# Reshaping a minibinder for a Comamonadaceae protein

The target is a putative host attachment protein from Comamonadaceae, or possibly one domain of it. Its binding site combines beta strands, neighbouring loops and a helical surface, mixing small hydrophobic side chains with polar and acidic ones.

Target sequence: MPAVEWFLVACAAHARVMQRERGMPMVQVAAFSHPQSRLKASELSDDRAGREYADRGHGGMAYEPRTDPVHKEHQRFARELADYLDEGARASAYGSLVVFAGNPFLGDLREALSDGTRRLLRTSLPVDLSHVGPAEIERRVEDELAST

Starting minibinder, 94 residues: SPPADAKKARKQIYALYKIAKQLDAEFRKKDPDKALVKKLKKQARAIVKDASKGSPIIRFMLRDFFRAILADADKIPKELQDFVRELLEPFLGD

Here is the predicted structure of the unmutated complex.
């Protein structure tokens, strides 16, 4: 049975969800922005909050590379997208999902997806289509899916 | 039921998408057809009136659809931007 298809087209700073149903044109049904993902680490070191506690880190902090604030912003955005996809899955808004995102952000997305969303995931492709305009996105999605 | 609500919302989104495309084309014309624009706006408002009274799923899907249009607001005519902001308004009170 043909399912309603969702296509997540994402990079670390913004994303779109495209929807396709048999006999209907592809339509953008959601858009997201996370401009903090484009900031440098120094720009995310906000004087208002977290550095006073980072100063309490001990000399072994080099052994915890996961404290990169830029990567934390990427992970937060991946979580936001995963939560949206999960909400859609629970609502039966779609029955098939394809994800387009460049690495390493694709890795963050795959890690954040719920089990329910993973069951609907047809494939994920390490291609950043987030720059493609509305007039071309349907053709580009189709071209990428047709490539072996 | 959630599947039925999602299906209804999708039908409403496709109808609104077609209307938005037609309005976009009219607003780019040197001399837009005023009667057609009025008819298209009336149709869109009727869909929004129904959707705004719908279940949380319908409201969620319609809100995000209108927000997605406005995410590219700088690429659509000002008249369409203003109209989409009008259509979105009933969904912002959740």
């Amino acid at each position: 049975m043909p399912a309603v298809e969702w296509f997540l087209v994402a990079c670390a700073a913004h994303a779109r969800v495209m929807q396709r149903e048999r006999g209907m044109p592809m339509v953008q049904v959601a858009a997201f922005s996370h401009p903090q993902s484009r900031l440098k680490a120094s720009e995310l070191s906000d004087d208002r909050a977290g550095r006073e506690y980072a100063d309490r880190g001990h000399g072994g902090m080099a052994y915890e590379p996961r404290t990169d604030p830029v990567h934390k912003e990427h992970q937060r955005f991946a979580r936001e997208l995963a939560d949206y996809l999960d909400e859609g899955a629970r609502a039966s808004a779609y029955g098939s999902l394809v994800v387009f995102a460049g690495n390493p952000f694709l890795g963050d997305l795959r890690e954040a997806l719920s089990d329910g969303t993973r069951r609907l995931l047809r494939t994920s492709l390490p291609v950043d289509l987030s720059h493609v305009g509305p007039a071309e996105i349907e053709r580009r999605v189709e071209d990428e899916l047709a490539s072996t | 039921s959630p599947p039925a609500d999602a299906k209804k919302a999708r039908k409403q989104i496709y109808a609104l998408y077609k209307i938005a495309k037609q309005l976009d084309a009219e607003f780019r014309k040197k001399d837009p057809d005023k009667a057609l624009v009025k008819k298209l706006k009336k149709q869109a408002r009727a869909i929004v009136k129904d959707a705004s009274k719908g279940s949380p799923i319908i409201r969620f899907m319609l809100r995000d659809f209108f927000r997605a249009i406005l995410a590219d607001a700088d690429k659509i005519p000002k008249e369409l931007q203003d109209f989409v902001r009008e259509l979105l308004e009933p969904f912002l009170g959740d």

The binder meets this site with helices 1 and 3. All structures and outcomes here are computed, and none comes from an assay. Each design makes replacements in the working design, the best binder so far, and is compared with it.

## The contact faces of helices 1 and 3

Binder Pro3, at the start of helix 1, rests against target Ser92. Would you expect P3W to loosen the binder's hold? Yes, the predicted hold is far weaker. No reliable bound arrangement emerges, perhaps because tryptophan is too bulky beside this loop.

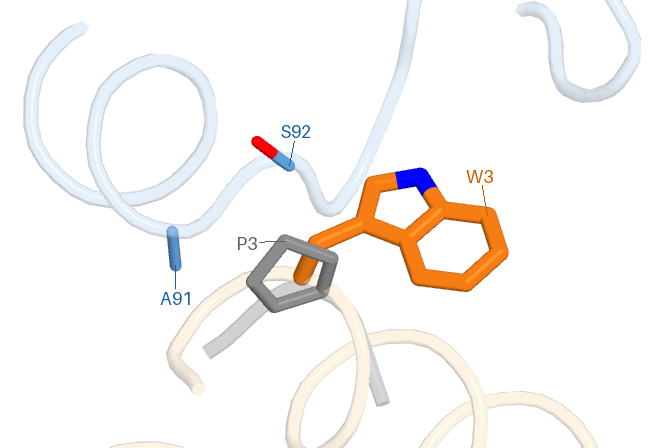
P3W is shown near target Ala91 and Ser92, with the old side chain gray, the new one orange and target residues blue. Here and below, any dashes link polar atoms that lie close in one sampled model; the description keeps to bonds found in a majority of the models.

Binder Pro3 touches target Ser92, while Ile57 and Met61 on helix 3 touch target Ala91 and Ala93, respectively. True or false: combining P3I, I57Y and M61W changes binding very little? False; modelled binding deteriorates sharply. The complex becomes uncertain. Larger side chains may crowd the loop, but no single replacement can be blamed.

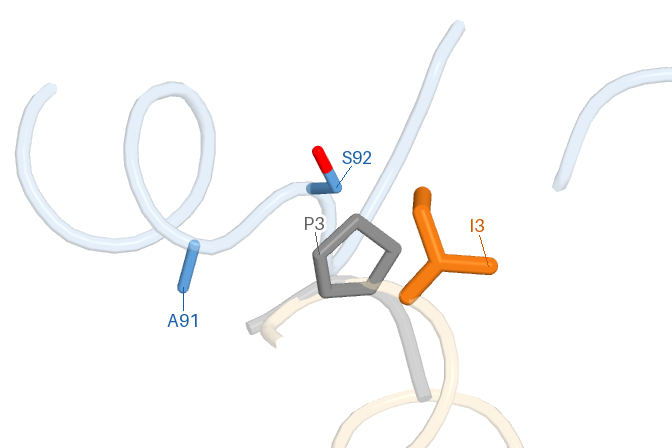
P3I is overlaid on the earlier pose beside target Ala91 and Ser92.

Binder Ala68, on helix 3, lies against target Gln28 and Ala30. Is A68R a good or bad idea for binding? Bad; predicted affinity drops steeply. The binder has no dependable placement, suggesting that arginine cannot fit where helix meets strand.

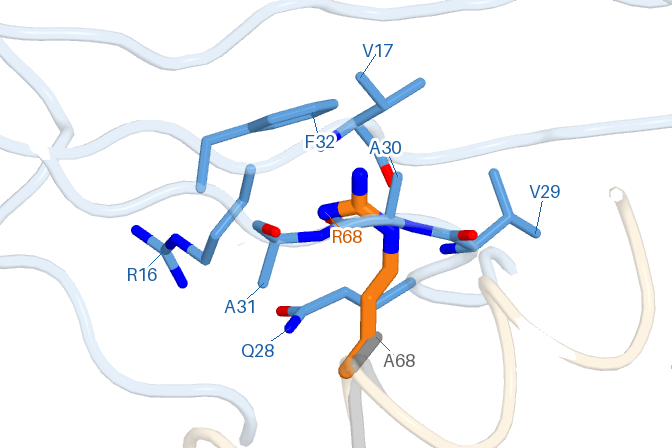
A68R is overlaid on the earlier pose near target Gln28, Val29, Ala30 and Ala31.

Binder Arg10, on helix 1, leans on target Val4 and Gln19 and forms a salt bridge with target Glu21. Is binding better after R10L, or not? It is predicted to be far worse. No convincing complex remains, plausibly because leucine lacks arginine's reach and charge.

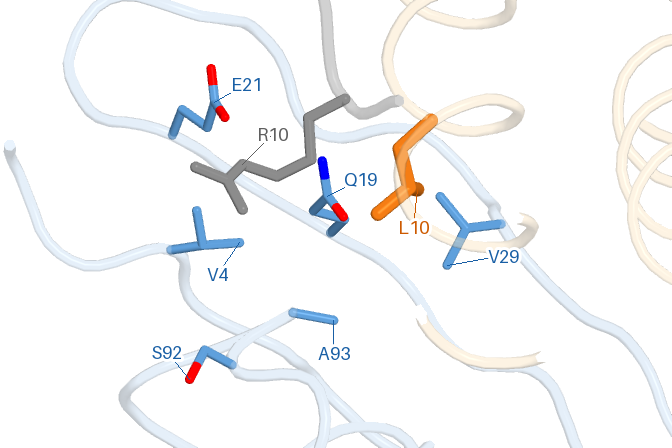
R10L is shown with target Val4, Gln19 and Glu21.

Would you expect P3Q to loosen the hold, given binder Pro3's contact with target Ser92? No, the computed hold is about the same, and the working design keeps proline. Glutamine still touches that serine, though binder Phe60 loses contact with target Glu87. Proline itself therefore seems dispensable here.

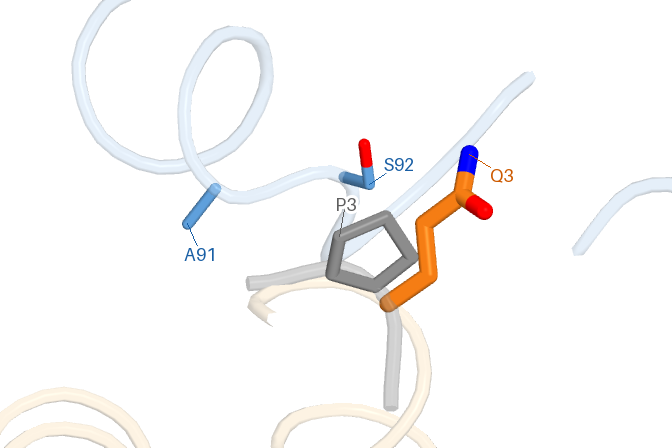
P3Q is shown beside target Ala91 and Ser92.

Binder Phe65, on helix 3, sits against target Val27. True or false: F65N changes binding very little? False; predicted binding is much poorer. The binder finds no clear position, probably because small, polar asparagine cannot cover valine as an aromatic ring does.

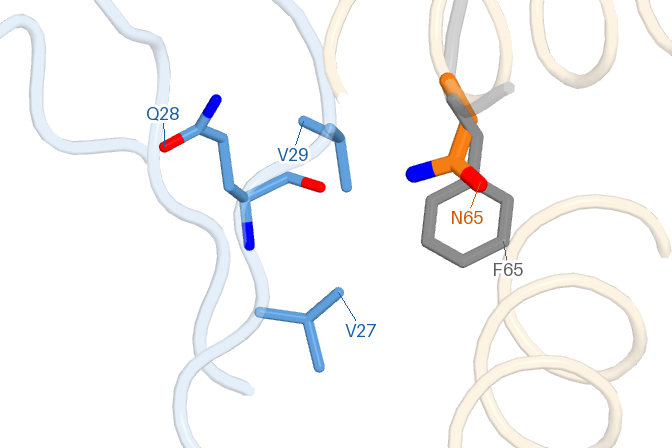
F65N is overlaid on the earlier pose beside target Val27, Gln28 and Val29.

Binder Ala6 on helix 1 touches target Ala93. On helix 3, Phe60 meets target Tyr84 and Glu87, and Ala68 meets target Gln28 and Ala30. Is combining A6V, F60Y and A68S a good or bad idea? Bad; expected affinity falls heavily. No trustworthy contacts emerge. Crowding at either alanine position is possible, but the effects cannot be separated.

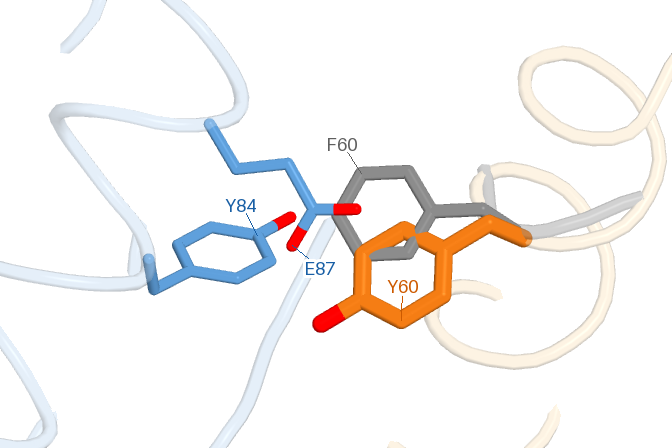
F60Y is overlaid on the earlier pose near target Tyr84 and Glu87.

Binder Arg10 pairs with target Glu21. On helix 3, Asp64 grazes target Val29, Ala30 and Tyr84, and Ala71 just reaches target Ala31. Is binding better after R10Y, D64K and A71L? No, it is modelled as far worse. The bound arrangement is unresolved. Losing the salt bridge could contribute, as could either other replacement.

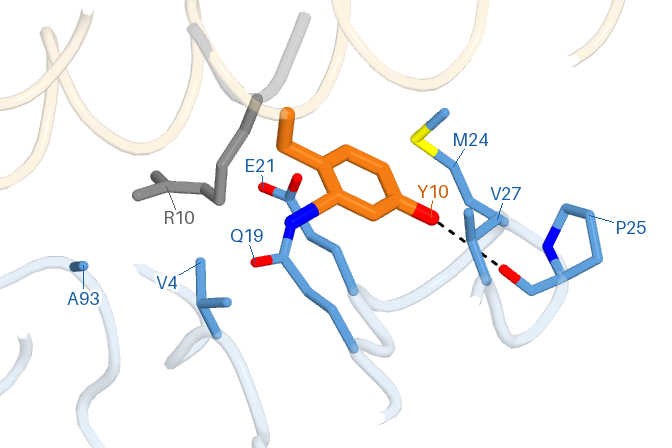
R10Y is shown with target Val4, Gln19, Glu21 and Val27.

## The rim and the loop-facing side of helix 1

The working design is still the starting sequence, whose Lys75 on helix 3 makes no lasting target contact. Would you expect K75E to loosen its hold? No, the predicted hold tightens, and K75E is carried forward. Glu75 also lacks a steady partner, but binder Asp64 gains a hydrogen bond to target Tyr84. The charge reversal may act indirectly; contacts at position 75 do not explain it.

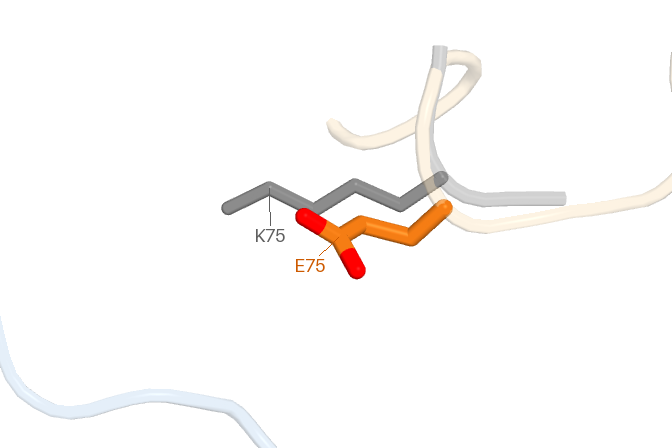
K75E is shown with no target residue close enough to draw.

Binder Arg10 now hydrogen-bonds to the backbone of target Ala93, besides contacting target Val4, Gln19 and Glu21. True or false: in this setting, R10L changes binding very little? False; computed binding again deteriorates severely. The binder cannot be placed reliably, consistent with leucine supplying neither the salt bridge nor the hydrogen bond.

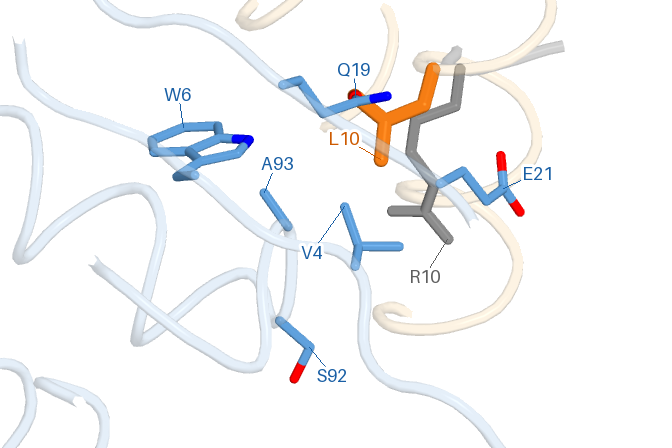
R10L is shown with target Val4, Gln19, Glu21 and Ala93.

Binder Arg10 links target Glu21 and Ala93, while binder Ala68 touches target Ala30 and binder Ala71 skims target Ala31. Is combining R10K, A68S and A71T a good or bad idea? Bad; predicted affinity plunges. No credible complex forms despite the retained charge. Lysine may miss arginine's hydrogen-bonding geometry, or the polar replacements may disturb the fit against the strand.

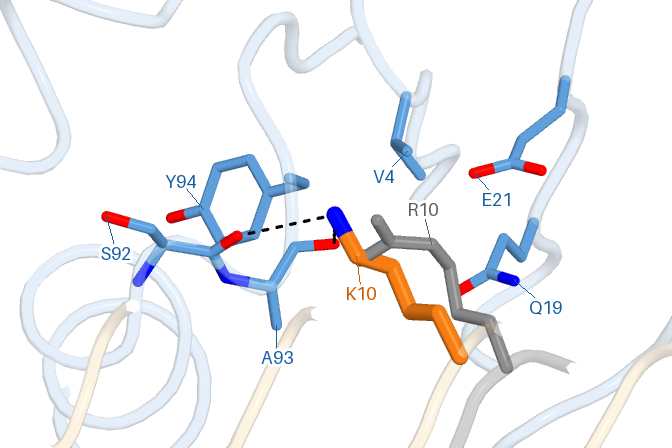
R10K is shown near target Gln19, Glu21, Ser92 and Ala93.

Binder Pro3 contacts target Ser92, Ile13 on helix 1 brushes target Val27, and binder Ala71 brushes target Ala31. Is binding better after P3E, I13L and A71G? No, the prediction is far worse. There are no dependable contacts to explain why, although glycine could destabilize helix 3.

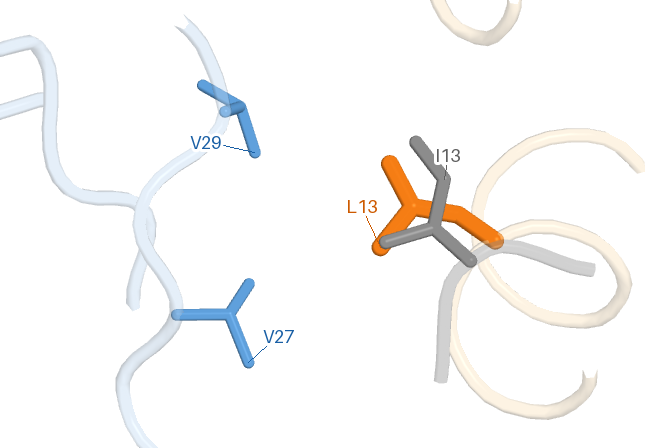
I13L is shown beside target Val27 and Val29.

In the working design, binder Ala6 only lightly touches target Ala91, Ser92 and Ala93. Would you expect A6M to loosen the hold? Yes, the modelled hold loosens greatly. The binder's position becomes unclear, suggesting that light contact need not mean room for methionine.

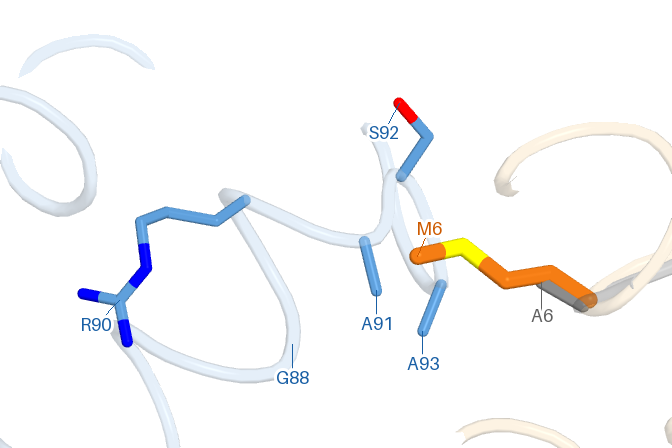
A6M is overlaid on the earlier pose beside target Ala91, Ser92 and Ala93.

## Around the target's glutamates

Binder Pro2 on helix 1 touches target Ala91, while Lys11 on that helix and Leu62 on helix 3 have no stable target partners. True or false: combining P2A, K11R and L62N changes binding very little? False; predicted binding improves greatly, and all three join the working design.

Binder Ala2 keeps proline's contact, and Asn62 remains unengaged. Binder Arg11 forms a salt bridge with target Glu21, and binder Tyr14 gains a hydrogen bond to target Gln19. The added polar contacts are a plausible explanation, but no replacement is tested alone.

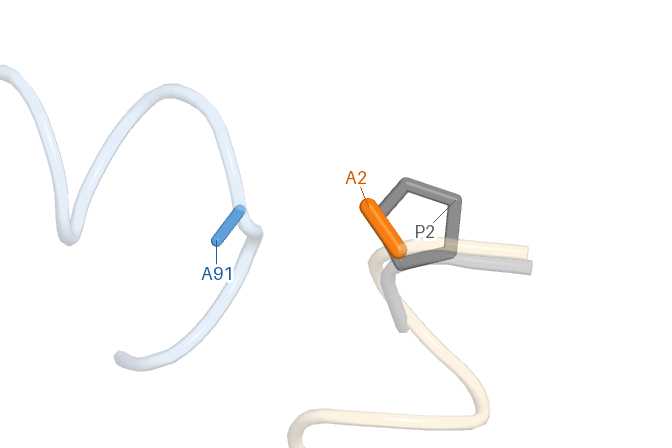
P2A is shown beside target Ala91.

Binder Pro3 touches target Ser92, binder Asp64 rests on and hydrogen-bonds to target Tyr84, and binder Glu75 has no regular contact. Is combining P3E, D64E and E75A a good or bad idea? Bad; computed affinity drops sharply.

Binder Glu3 and Glu64 keep the packing, but the hydrogen bond to target Tyr84 disappears. Binder Tyr14 loses its bond to target Gln19 and binder Ala68 leaves target Gln28, although binder Phe60 regains target Glu87. Glutamate may be too long at position 64, but this design also removes the favorable Glu75, so the cause is uncertain.

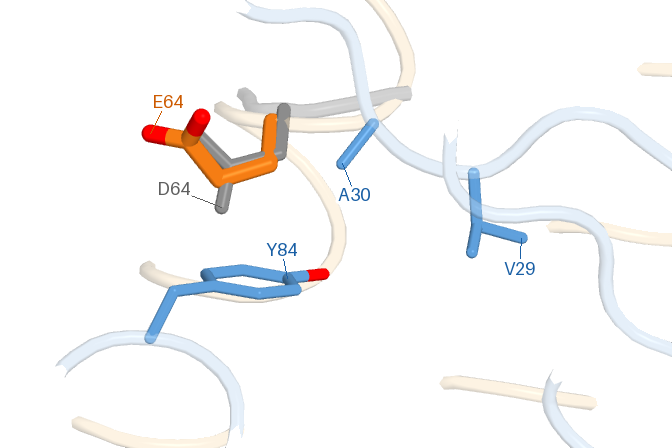
D64E is shown with target Val29, Ala30 and Tyr84.

Binder Lys7, on helix 1, makes no persistent target contact. Is binding better after K7E, or not? It is predicted to be about the same, so lysine stays. Binder Glu7 lies near the like-charged target Glu21. Binder Ala6 loses target Ala93 and binder Tyr14 loses its bond to target Gln19, while binder Phe60 gains target Glu87. These shifts seem either minor or mutually offsetting.

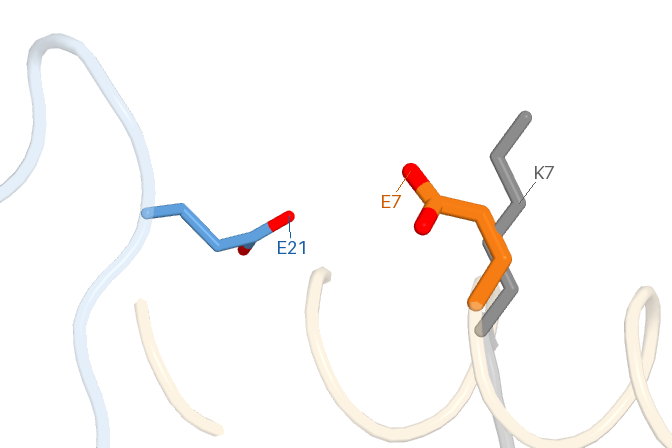
K7E is shown near target Glu21.

## The flanks of the site

Binder Tyr17, on helix 1, covers target Pro25 and Val27. Would you expect Y17N to loosen the hold? Yes, the predicted hold loosens, and tyrosine stays. Asparagine reaches only the valine, while binder Tyr14 gains a hydrogen bond to target Glu21. That bond apparently cannot make up for the ring's broad hydrophobic contact.

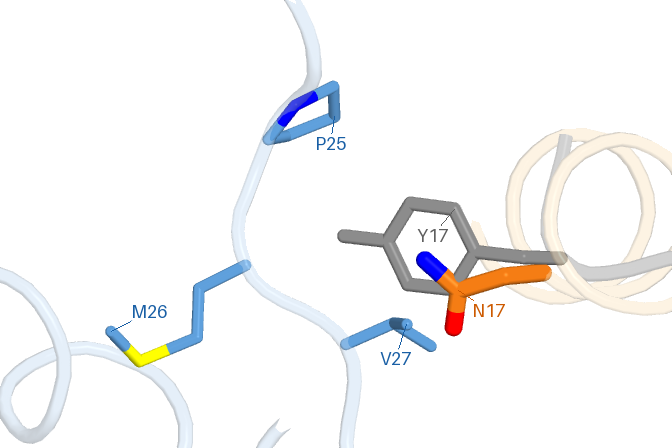
Y17N is shown with target Pro25, Met26 and Val27.

Binder Phe60, on helix 3, has no consistent target contact in the working design. True or false: F60K changes binding very little? False; modelled binding improves, and the replacement is kept. Lysine lies against target Tyr84 and Glu87 and forms a salt bridge with the latter. Its flexible hydrocarbon stem and charged tip probably suit this partly aromatic, partly acidic patch.

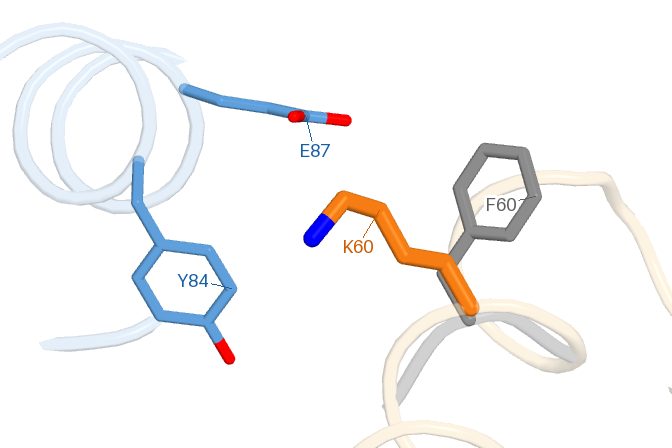
F60K is shown beside target Tyr84 and Glu87.

## The whole interface

The best design carries P2A, K11R, F60K, L62N and K75E. It is predicted to bind far better than the start, with a confidently modelled interface.

Its sequence: SAPADAKKARRQIYALYKIAKQLDAEFRKKDPDKALVKKLKKQARAIVKDASKGSPIIRKMNRDFFRAILADADEIPKELQDFVRELLEPFLGD

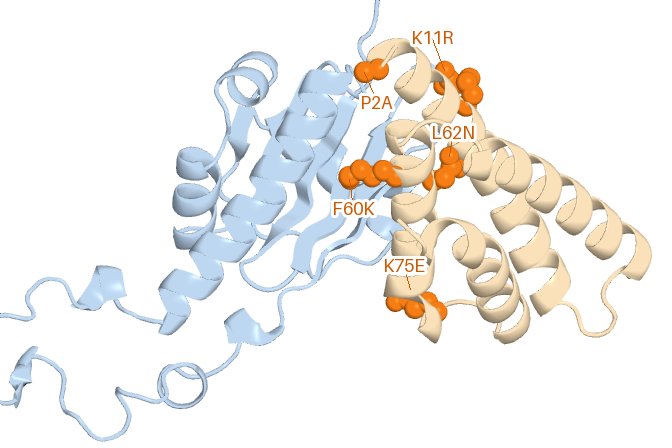
The final complex shows the target in pale blue, the binder in pale orange and side chains that differ from the start as orange spheres.

The predictions favor positive side chains facing the target's glutamates: binder Arg10 and Arg11 at target Glu21, and binder Lys60 at target Glu87. Binder Arg10 also hydrogen-bonds to the backbone of target Ser92 and Ala93, and binder Asp64 to target Tyr84. Glutamate is preferred to lysine at binder position 75, for unclear reasons.

They also favor aromatic cover around target Val27, supplied by binder Tyr14, Tyr17 and Phe65, whose own backbone hydrogen-bonds to that of target Val29. Small side chains suit the close approaches at binder Ala6 and Ala68, while binder Ala2, Pro3 and Met61 line target Ala91 to Ala93. The predictions argue against bulk at binder positions 6 and 68, tryptophan at 3, asparagine in place of the rings at 17 and 65, and giving up arginine at 10.